Recognition of a DUF5713 family protein by a helical minibinder

The target was a DUF5713 family protein from Gammaproteobacteria. Its binding site comprised a helical surface, on which charged and nonpolar side chains were mixed, and an adjoining loop near the C terminus.

Target sequence: MYKSLLVLLMALVLFGCGPEKIQLSNTKINEYKFLEEMYNDSYFPNHLVDKGRNILLKLCLSIEKEKPSTTEDVYILTRKATIEFNELANEFGNANSEIETAARENIARDIGFILNAYNYEFNIESAISTREW

Starting sequence of the 75-residue minibinder: SEEKIREIKKKNREAEADILALYDRIREISGGANSPLAKEVKERIKEIFEKEDNESDEELYEIKEEFYEELKKLV

Backbone model:
Amino acid sequence: MYKSLLVLLMALVLFGCGPEKIQLSNTKINEYKFLEEMYNDSYFPNHLVDKGRNILLKLCLSIEKEKPSTTEDVYILTRKATIEFNELANEFGNANSEIETAARENIARDIGFILNAYNYEFNIESAISTREW
Amino acid sequence: SEEKIREIKKKNREAEADILALYDRIREISGGANSPLAKEVKERIKEIFEKEDNESDEELYEIKEEFYEELKKLV
Repeated sequence: MYKSLLVLLMALVLFGCGPEKIQLSNTKINEYKFLEEMYNDSYFPNHLVDKGRNILLKLCLSIEKEKPSTTEDVYILTRKATIEFNELANEFGNANSEIETAARENIARDIGFILNAYNYEFNIESAISTREW
Repeated sequence: SEEKIREIKKKNREAEADILALYDRIREISGGANSPLAKEVKERIKEIFEKEDNESDEELYEIKEEFYEELKKLV
């Protein structure tokens, strides 16, 4: 029993770290520096900006996996990513930071970049209409 | 009033977030995004998005709350 649990924990670690790197095939996405302005500004703690980048990479993975066929289909995914940023905004607040105007513009621009890279037509306000930031 | 407008828009966003979370759970329990149930729920969400330009915030909120209660029964 105890040895089986250790094997399970090792499998979870290996499984958790591998899939995201291997499954993103869009070369524009792989070459893009997400949240670059936030990373370059010490007002935003890097470990929280890392969480924001992971939200955006998860959005890309979902697009590649699900291949949304219409604009409304892709809004389901971008609005979910936007809600995750709502939750992350609370973490910035707790770290004496904030998703303020510059961060807001960087996140919106990068979501727009993702949608352009996957060839979706979109209205950015519709894509992120669930934002509270 | 301006305060009432902000309140109903907030309720709308919260109801939509709850719907999207339940959609994720439905996908998990029904066997994925391509299951008949998950596809039906997705199409109804898209119908709500199509109404955003034509319905008042109050009507949209009522539609979302009713749909949310329906989805809760599936999880």

The target's helical surface presented acidic E66, E72 and D73, basic R79 and K80, and the more hydrophobic Y75, I76 and I83, while its loop ran from S129 to E132. The binder faced this site with helices 1 and 2. Every structure and outcome described here came from computational prediction, and none from laboratory measurement. Each mutant was ranked for predicted binding against the parent sequence, meaning the best design at that point.

1. The A17M mutant ranked far lower than the parent sequence. In helix 1 of the binder, A17 had rested its methyl group against the target's I83, but with methionine the complex could not be modelled reliably. The space between the helices probably suited a small side chain and left little room for a longer one.

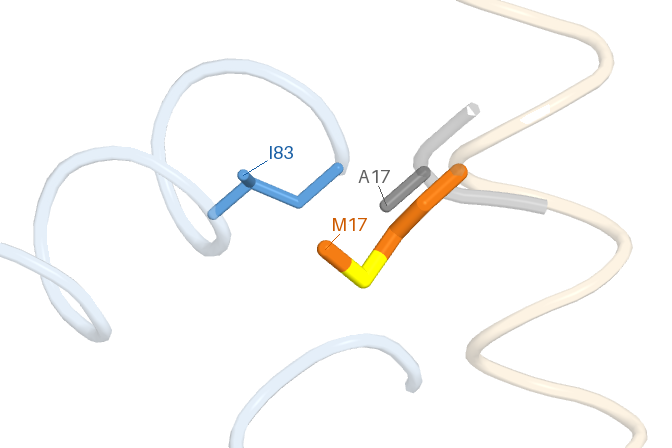
The A17M swap beside target I83, with the old side chain in gray, the new one in orange and the target residue in blue. Throughout, dashed lines are the polar contacts of just the one model drawn; some don't hold up in repeat predictions, and the text doesn't count them.

2. With E52W, the design ranked much lower. E52, in binder helix 2, had formed a salt bridge with the target's R79, and the mutant had no dependable binding mode. Tryptophan removed the complementary charge and added a bulky ring, either of which could have unsettled the interface.

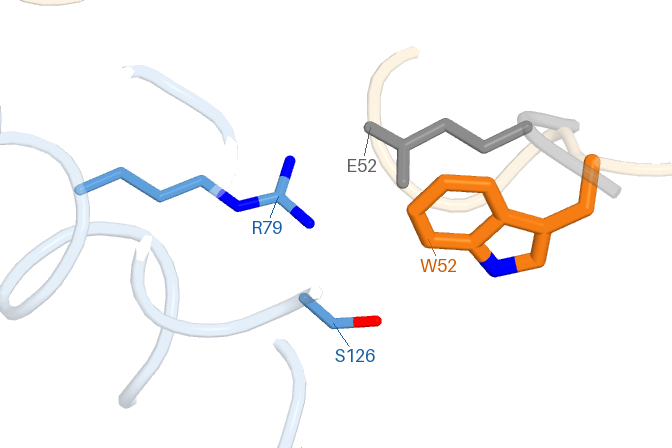
E52W, overlaid on the parent's pose, with target R79 and S126.

3. The double swap L20Y/F49N ranked far lower. In the parent, L20 of helix 1 lay against target R79 and K80, while F49 of helix 2 covered target E72, Y75, I76 and R79. The mutant could not be placed with confidence. Enlarging one side chain while making the other small and polar plausibly disrupted the central packing, although the effects could not be separated.

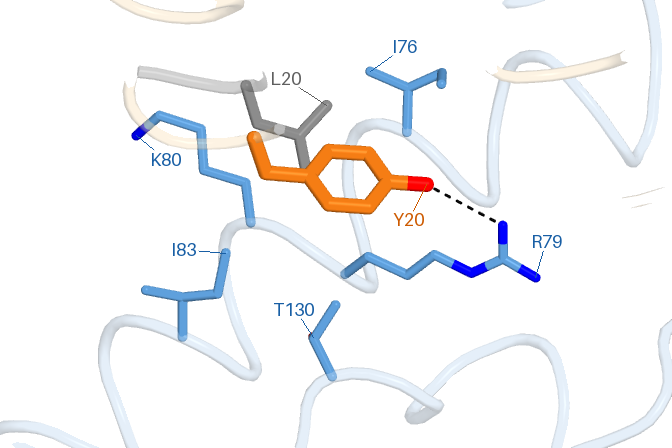
The L20Y swap among target I76, R79, K80, I83 and T130.

4. E55M ranked higher and was carried into the parent sequence. Position 55 lay in a binder loop, where neither glutamate nor methionine made a persistent contact with the target. The swap removed a negative charge, but the contacts did not explain the gain.

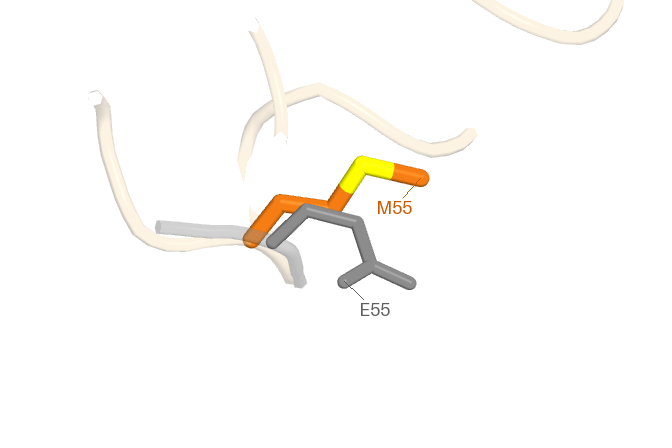
The E55M swap, with no target residue near enough to be drawn.

5. The R27I mutant ranked far below its parent. R27, in helix 1, had paired with target E66 while lying near the like-charged K80, whereas isoleucine only grazed E66. Other contacts shifted too. Binder R13 gained a salt bridge to target E132, and binder A33 and K42 settled against target E66 and D73, respectively. Meanwhile, binder R13 and E16 lost target T130, and binder F49 lost target Y75. This wider rearrangement may have mattered more than the missing salt bridge.

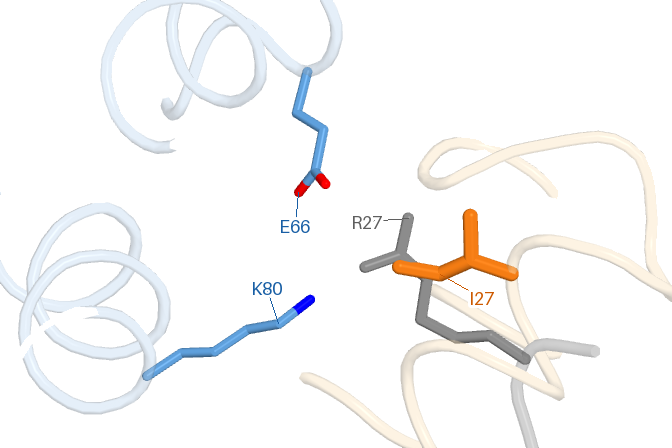
R27I shown with target E66 and K80.

6. E52P also produced a much lower ranking. The swap removed the carboxylate that had paired with target R79, and no reliable arrangement of the complex emerged. Proline could have distorted helix 2, but the similar result with tryptophan suggested the lost charge pair as a common cause.

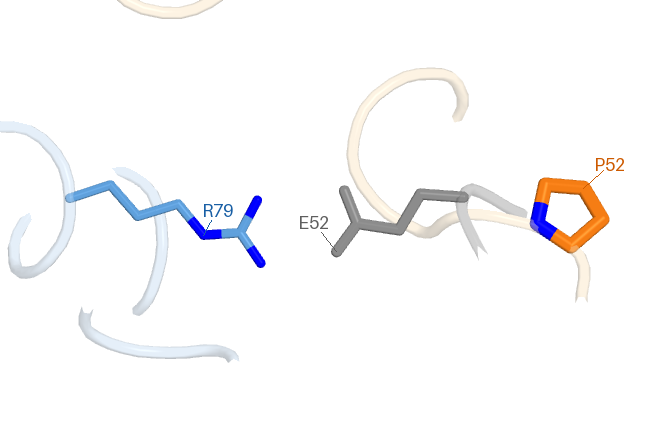
E52P, superimposed on the parent's pose, beside target R79.

7. The single swap F49Q ranked far lower. The binder's phenylalanine had fitted against target E72, Y75, I76 and R79, all of which glutamine merely brushed. A flexible polar side chain appeared to be a poor substitute for the broad, flat face of an aromatic ring.

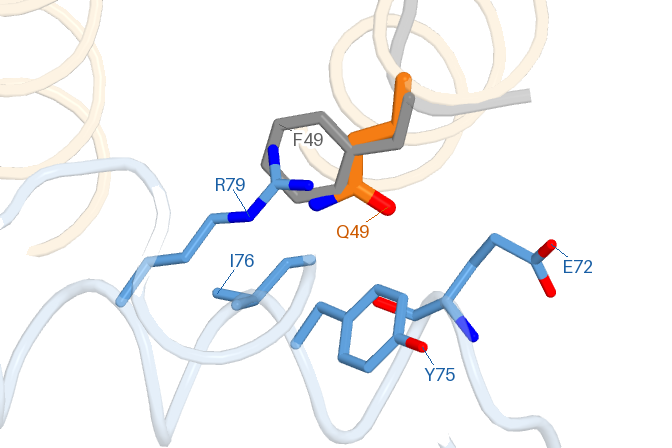
F49Q amid target E72, Y75, I76 and R79.

8. E50R ranked higher, and joined E55M in the parent sequence. In helix 2, E50 had touched target E72, bringing negative charges close together. Arginine kept the contact without that repulsion. Relief of the charge conflict was a possible contributor, though no new salt bridge appeared.

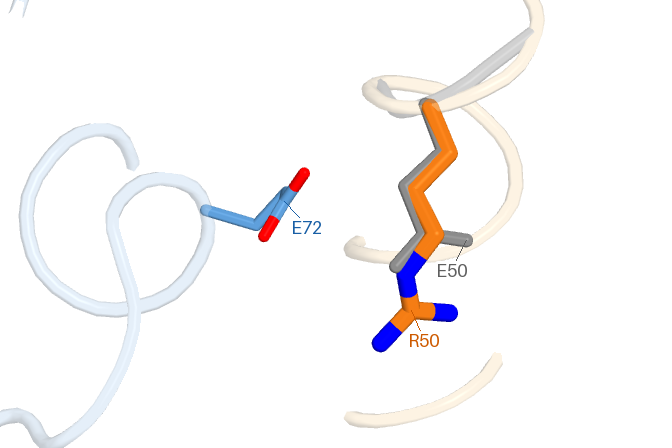
The E50R swap next to target E72.

9. The E52P/K64R mutant ranked much lower. It again lacked the acidic partner for target R79, and its position on the target was uncertain. K64, in binder helix 3, had made no lasting target contact. Because E52P alone had already caused a large fall, it probably sufficed to explain this one, and the effect of K64R remained unknown.

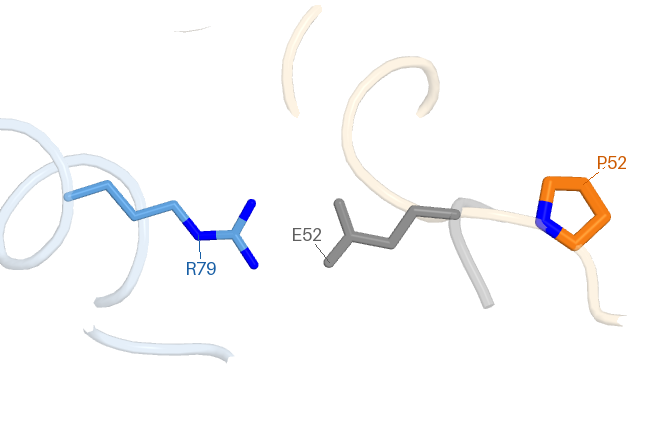
The E52P swap and target R79, with the mutant laid onto the parent's pose.

10. K46R/F49Y ranked higher, and both helix 2 swaps entered the parent sequence. Like the lysine before it, R46 lay against target E72 and formed a salt bridge with D73, although it no longer packed against D73. Y49 retained the ring's contacts with target E72, Y75, I76 and R79. These conservative swaps preserved charge and aromatic character and may have refined the fit, but neither could be credited alone.

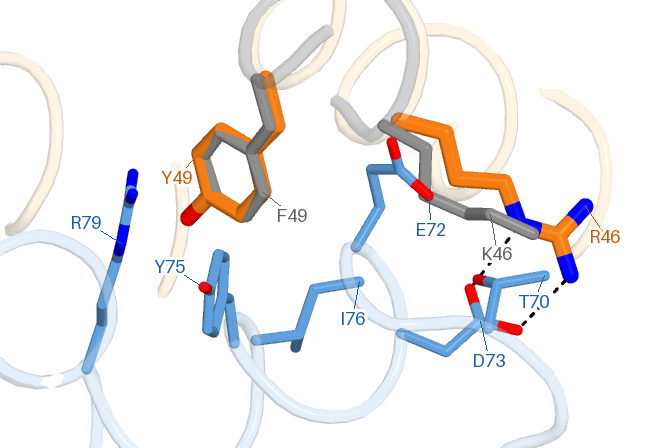
K46R and F49Y with target T70, E72, D73, Y75, I76 and R79.

11. The reversion R50E ranked about level with the parent, which kept its arginine. Glutamate still touched target E72 and restored the proximity of like charges, while binder K42 lost its packing with target I76 and binder R46 its packing with E72. The earlier advantage of arginine thus seemed to depend on the surrounding sequence, which now included R46 and Y49.

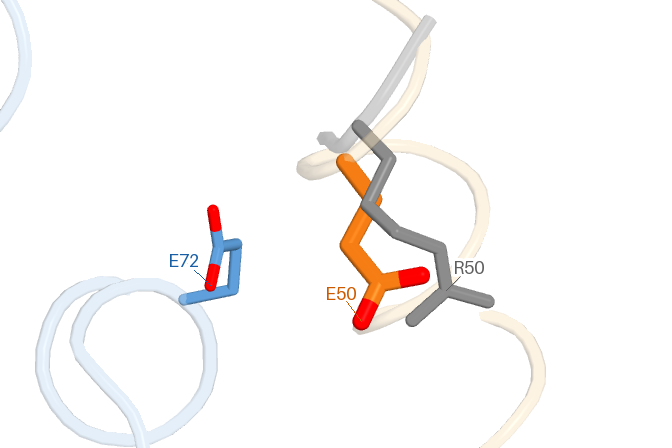
The R50E swap next to target E72.

12. With Y49Q, the ranking was far lower. Glutamine stayed against target E72 and formed a hydrogen bond to its backbone, but gave up the tyrosine's contacts with Y75, I76 and R79. Neither that bond nor new packing between binder E16 and target R79 appeared to compensate. Together with F49Q, this pointed to a need for broad aromatic packing at position 49.

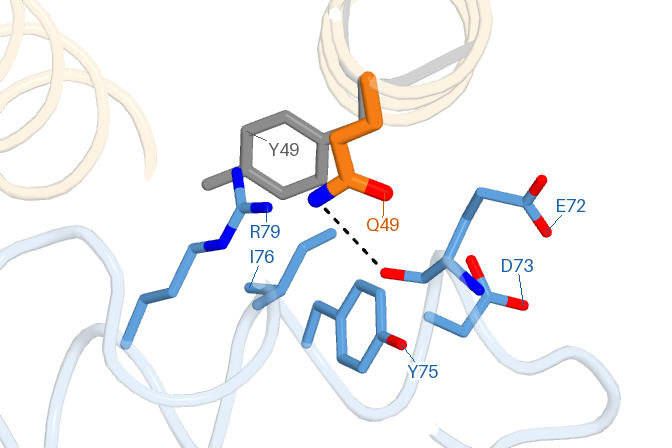
Y49Q shown with target E72, D73, Y75, I76 and R79.

13. R27V left the ranking essentially unchanged and was not retained. Valine made no sustained target contact, so both the salt bridge to E66 and the close approach to K80 disappeared. The lost attraction and repulsion may have offset each other. The salt bridge looked dispensable in this parent, and the local contacts did not explain why isoleucine had fared so much worse in an earlier one.

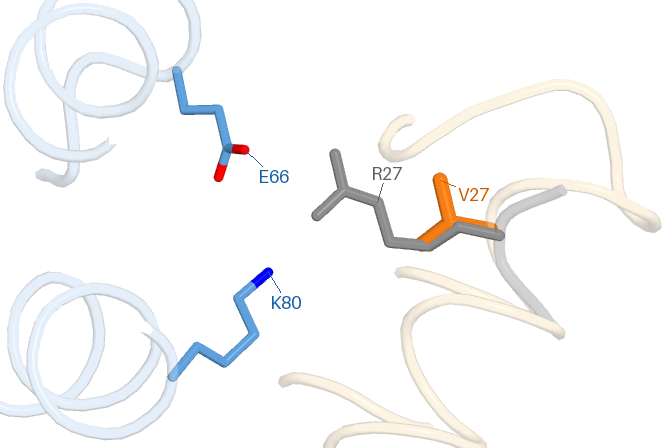
R27V alongside target E66 and K80.

14. The K42A mutant ranked about the same as the parent sequence, which stayed as it was. K42, in helix 2, had formed a salt bridge with target D73 in the starting design, but by this stage only leaned on I76. Alanine gave up that contact at no evident cost, perhaps because binder I45 and Y49 also covered I76.

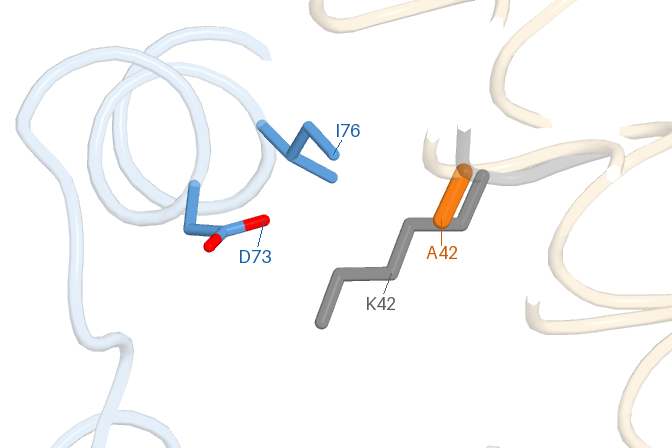
The K42A swap near target D73 and I76.

15. K42I/R46Y ranked far lower. In the parent, K42 had touched target I76, and R46 had lain against E72 while pairing with D73. The mutant yielded no trustworthy model of the complex. Given the tolerance for alanine at 42, the loss of arginine opposite the acidic patch was the likelier cause, although crowding by the branched isoleucine could not be excluded.

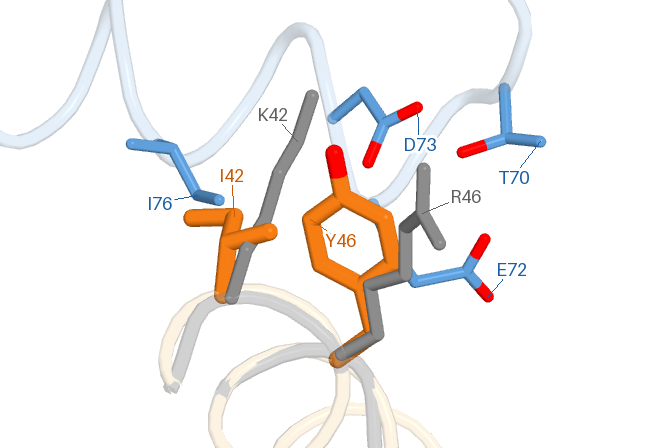
K42I and R46Y, overlaid on the parent's pose, with target T70, E72, D73 and I76.

16. The L20F swap ranked much lower. Leucine had nestled against target R79 and K80, whose long side chains offer nonpolar surface beneath their charged tips. With phenylalanine, the binder's placement became uncertain. A rigid ring was probably too large or poorly shaped for this space, a reading consistent with the earlier mutant containing L20Y.

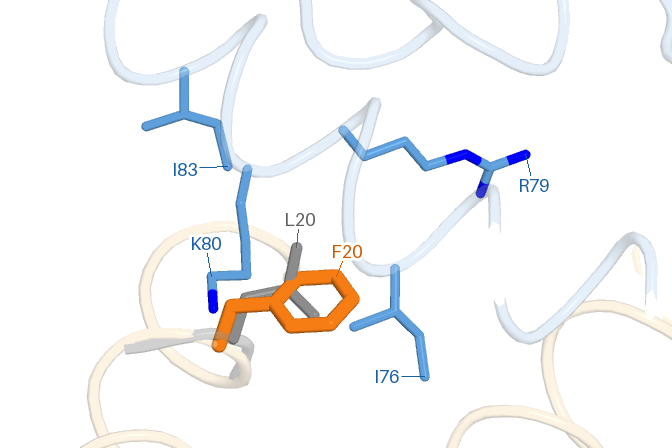
L20F, superimposed on the parent's pose, among target I76, R79, K80 and I83.

17. R13E ranked lower and was set aside. R13, in helix 1, had rested on T130 and E132 of the target's loop. Glutamate kept those contacts and added a hydrogen bond to target N86, but placed a negative charge near E132. The repulsion presumably outweighed the new bond.

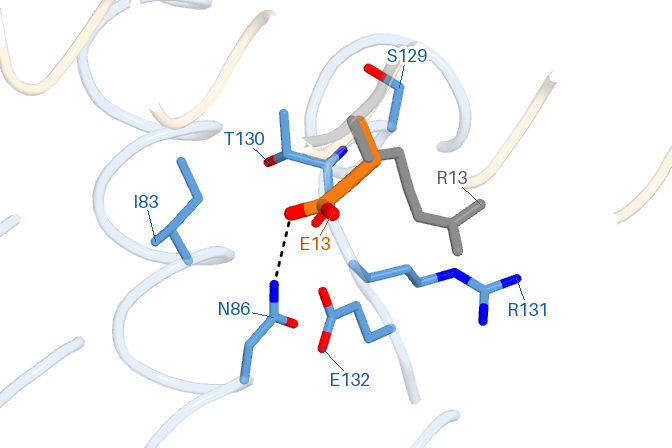
R13E with target I83, N86, S129, T130, R131 and E132.

The best design overall was mutant 10, which carried K46R/F49Y/E50R/E55M relative to the start. It ranked far higher than the starting design, and its interface was predicted with confidence.

Final binder sequence: SEEKIREIKKKNREAEADILALYDRIREISGGANSPLAKEVKERIREIYRKEDNMSDEELYEIKEEFYEELKKLV

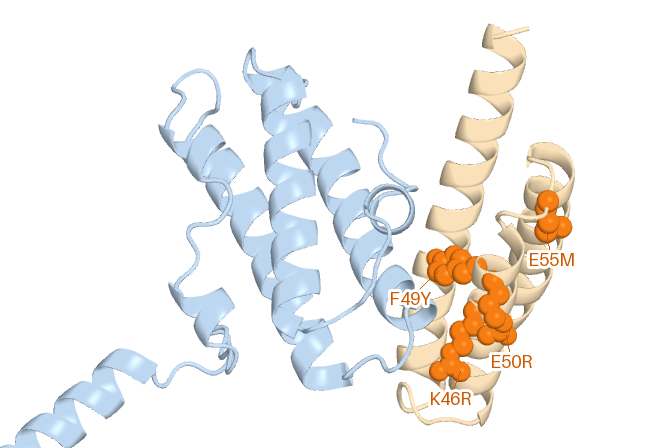
The whole final complex, with the target in pale blue, the binder in pale orange and the side chains that differ from the start as orange spheres.

The predictions favored a closely fitted core flanked by complementary charges. At its center was an aromatic residue at binder position 49, spread over target E72, Y75, I76 and R79. Beside it, the preferred binder residues were a small alanine at 17 against target I83 and a leucine at 20 against target R79 and K80. Around this core, the predictions favored glutamate at 52 opposite target R79, a basic residue at 46 opposite target E72 and D73, and arginine over glutamate at 13 beside the target's loop. The evidence for position 46 came only from double swaps. Binder E16 and D24 formed salt bridges with target R79 and K80, respectively, and binder I45 touched target I76, but none was varied.

The edges were more permissive. In the best design, alanine at 42, valine at 27 and glutamate at 50 were each tolerated, although isoleucine at 27 had been costly and arginine at 50 helpful in earlier parents. Methionine at 55 was favored without an evident structural reason. For predicted binding, the changes to avoid were added bulk at 17 or 20, loss of the ring at 49, replacement of the acid at 52, a negative charge at 13 and, less certainly, loss of the positive charge at 46.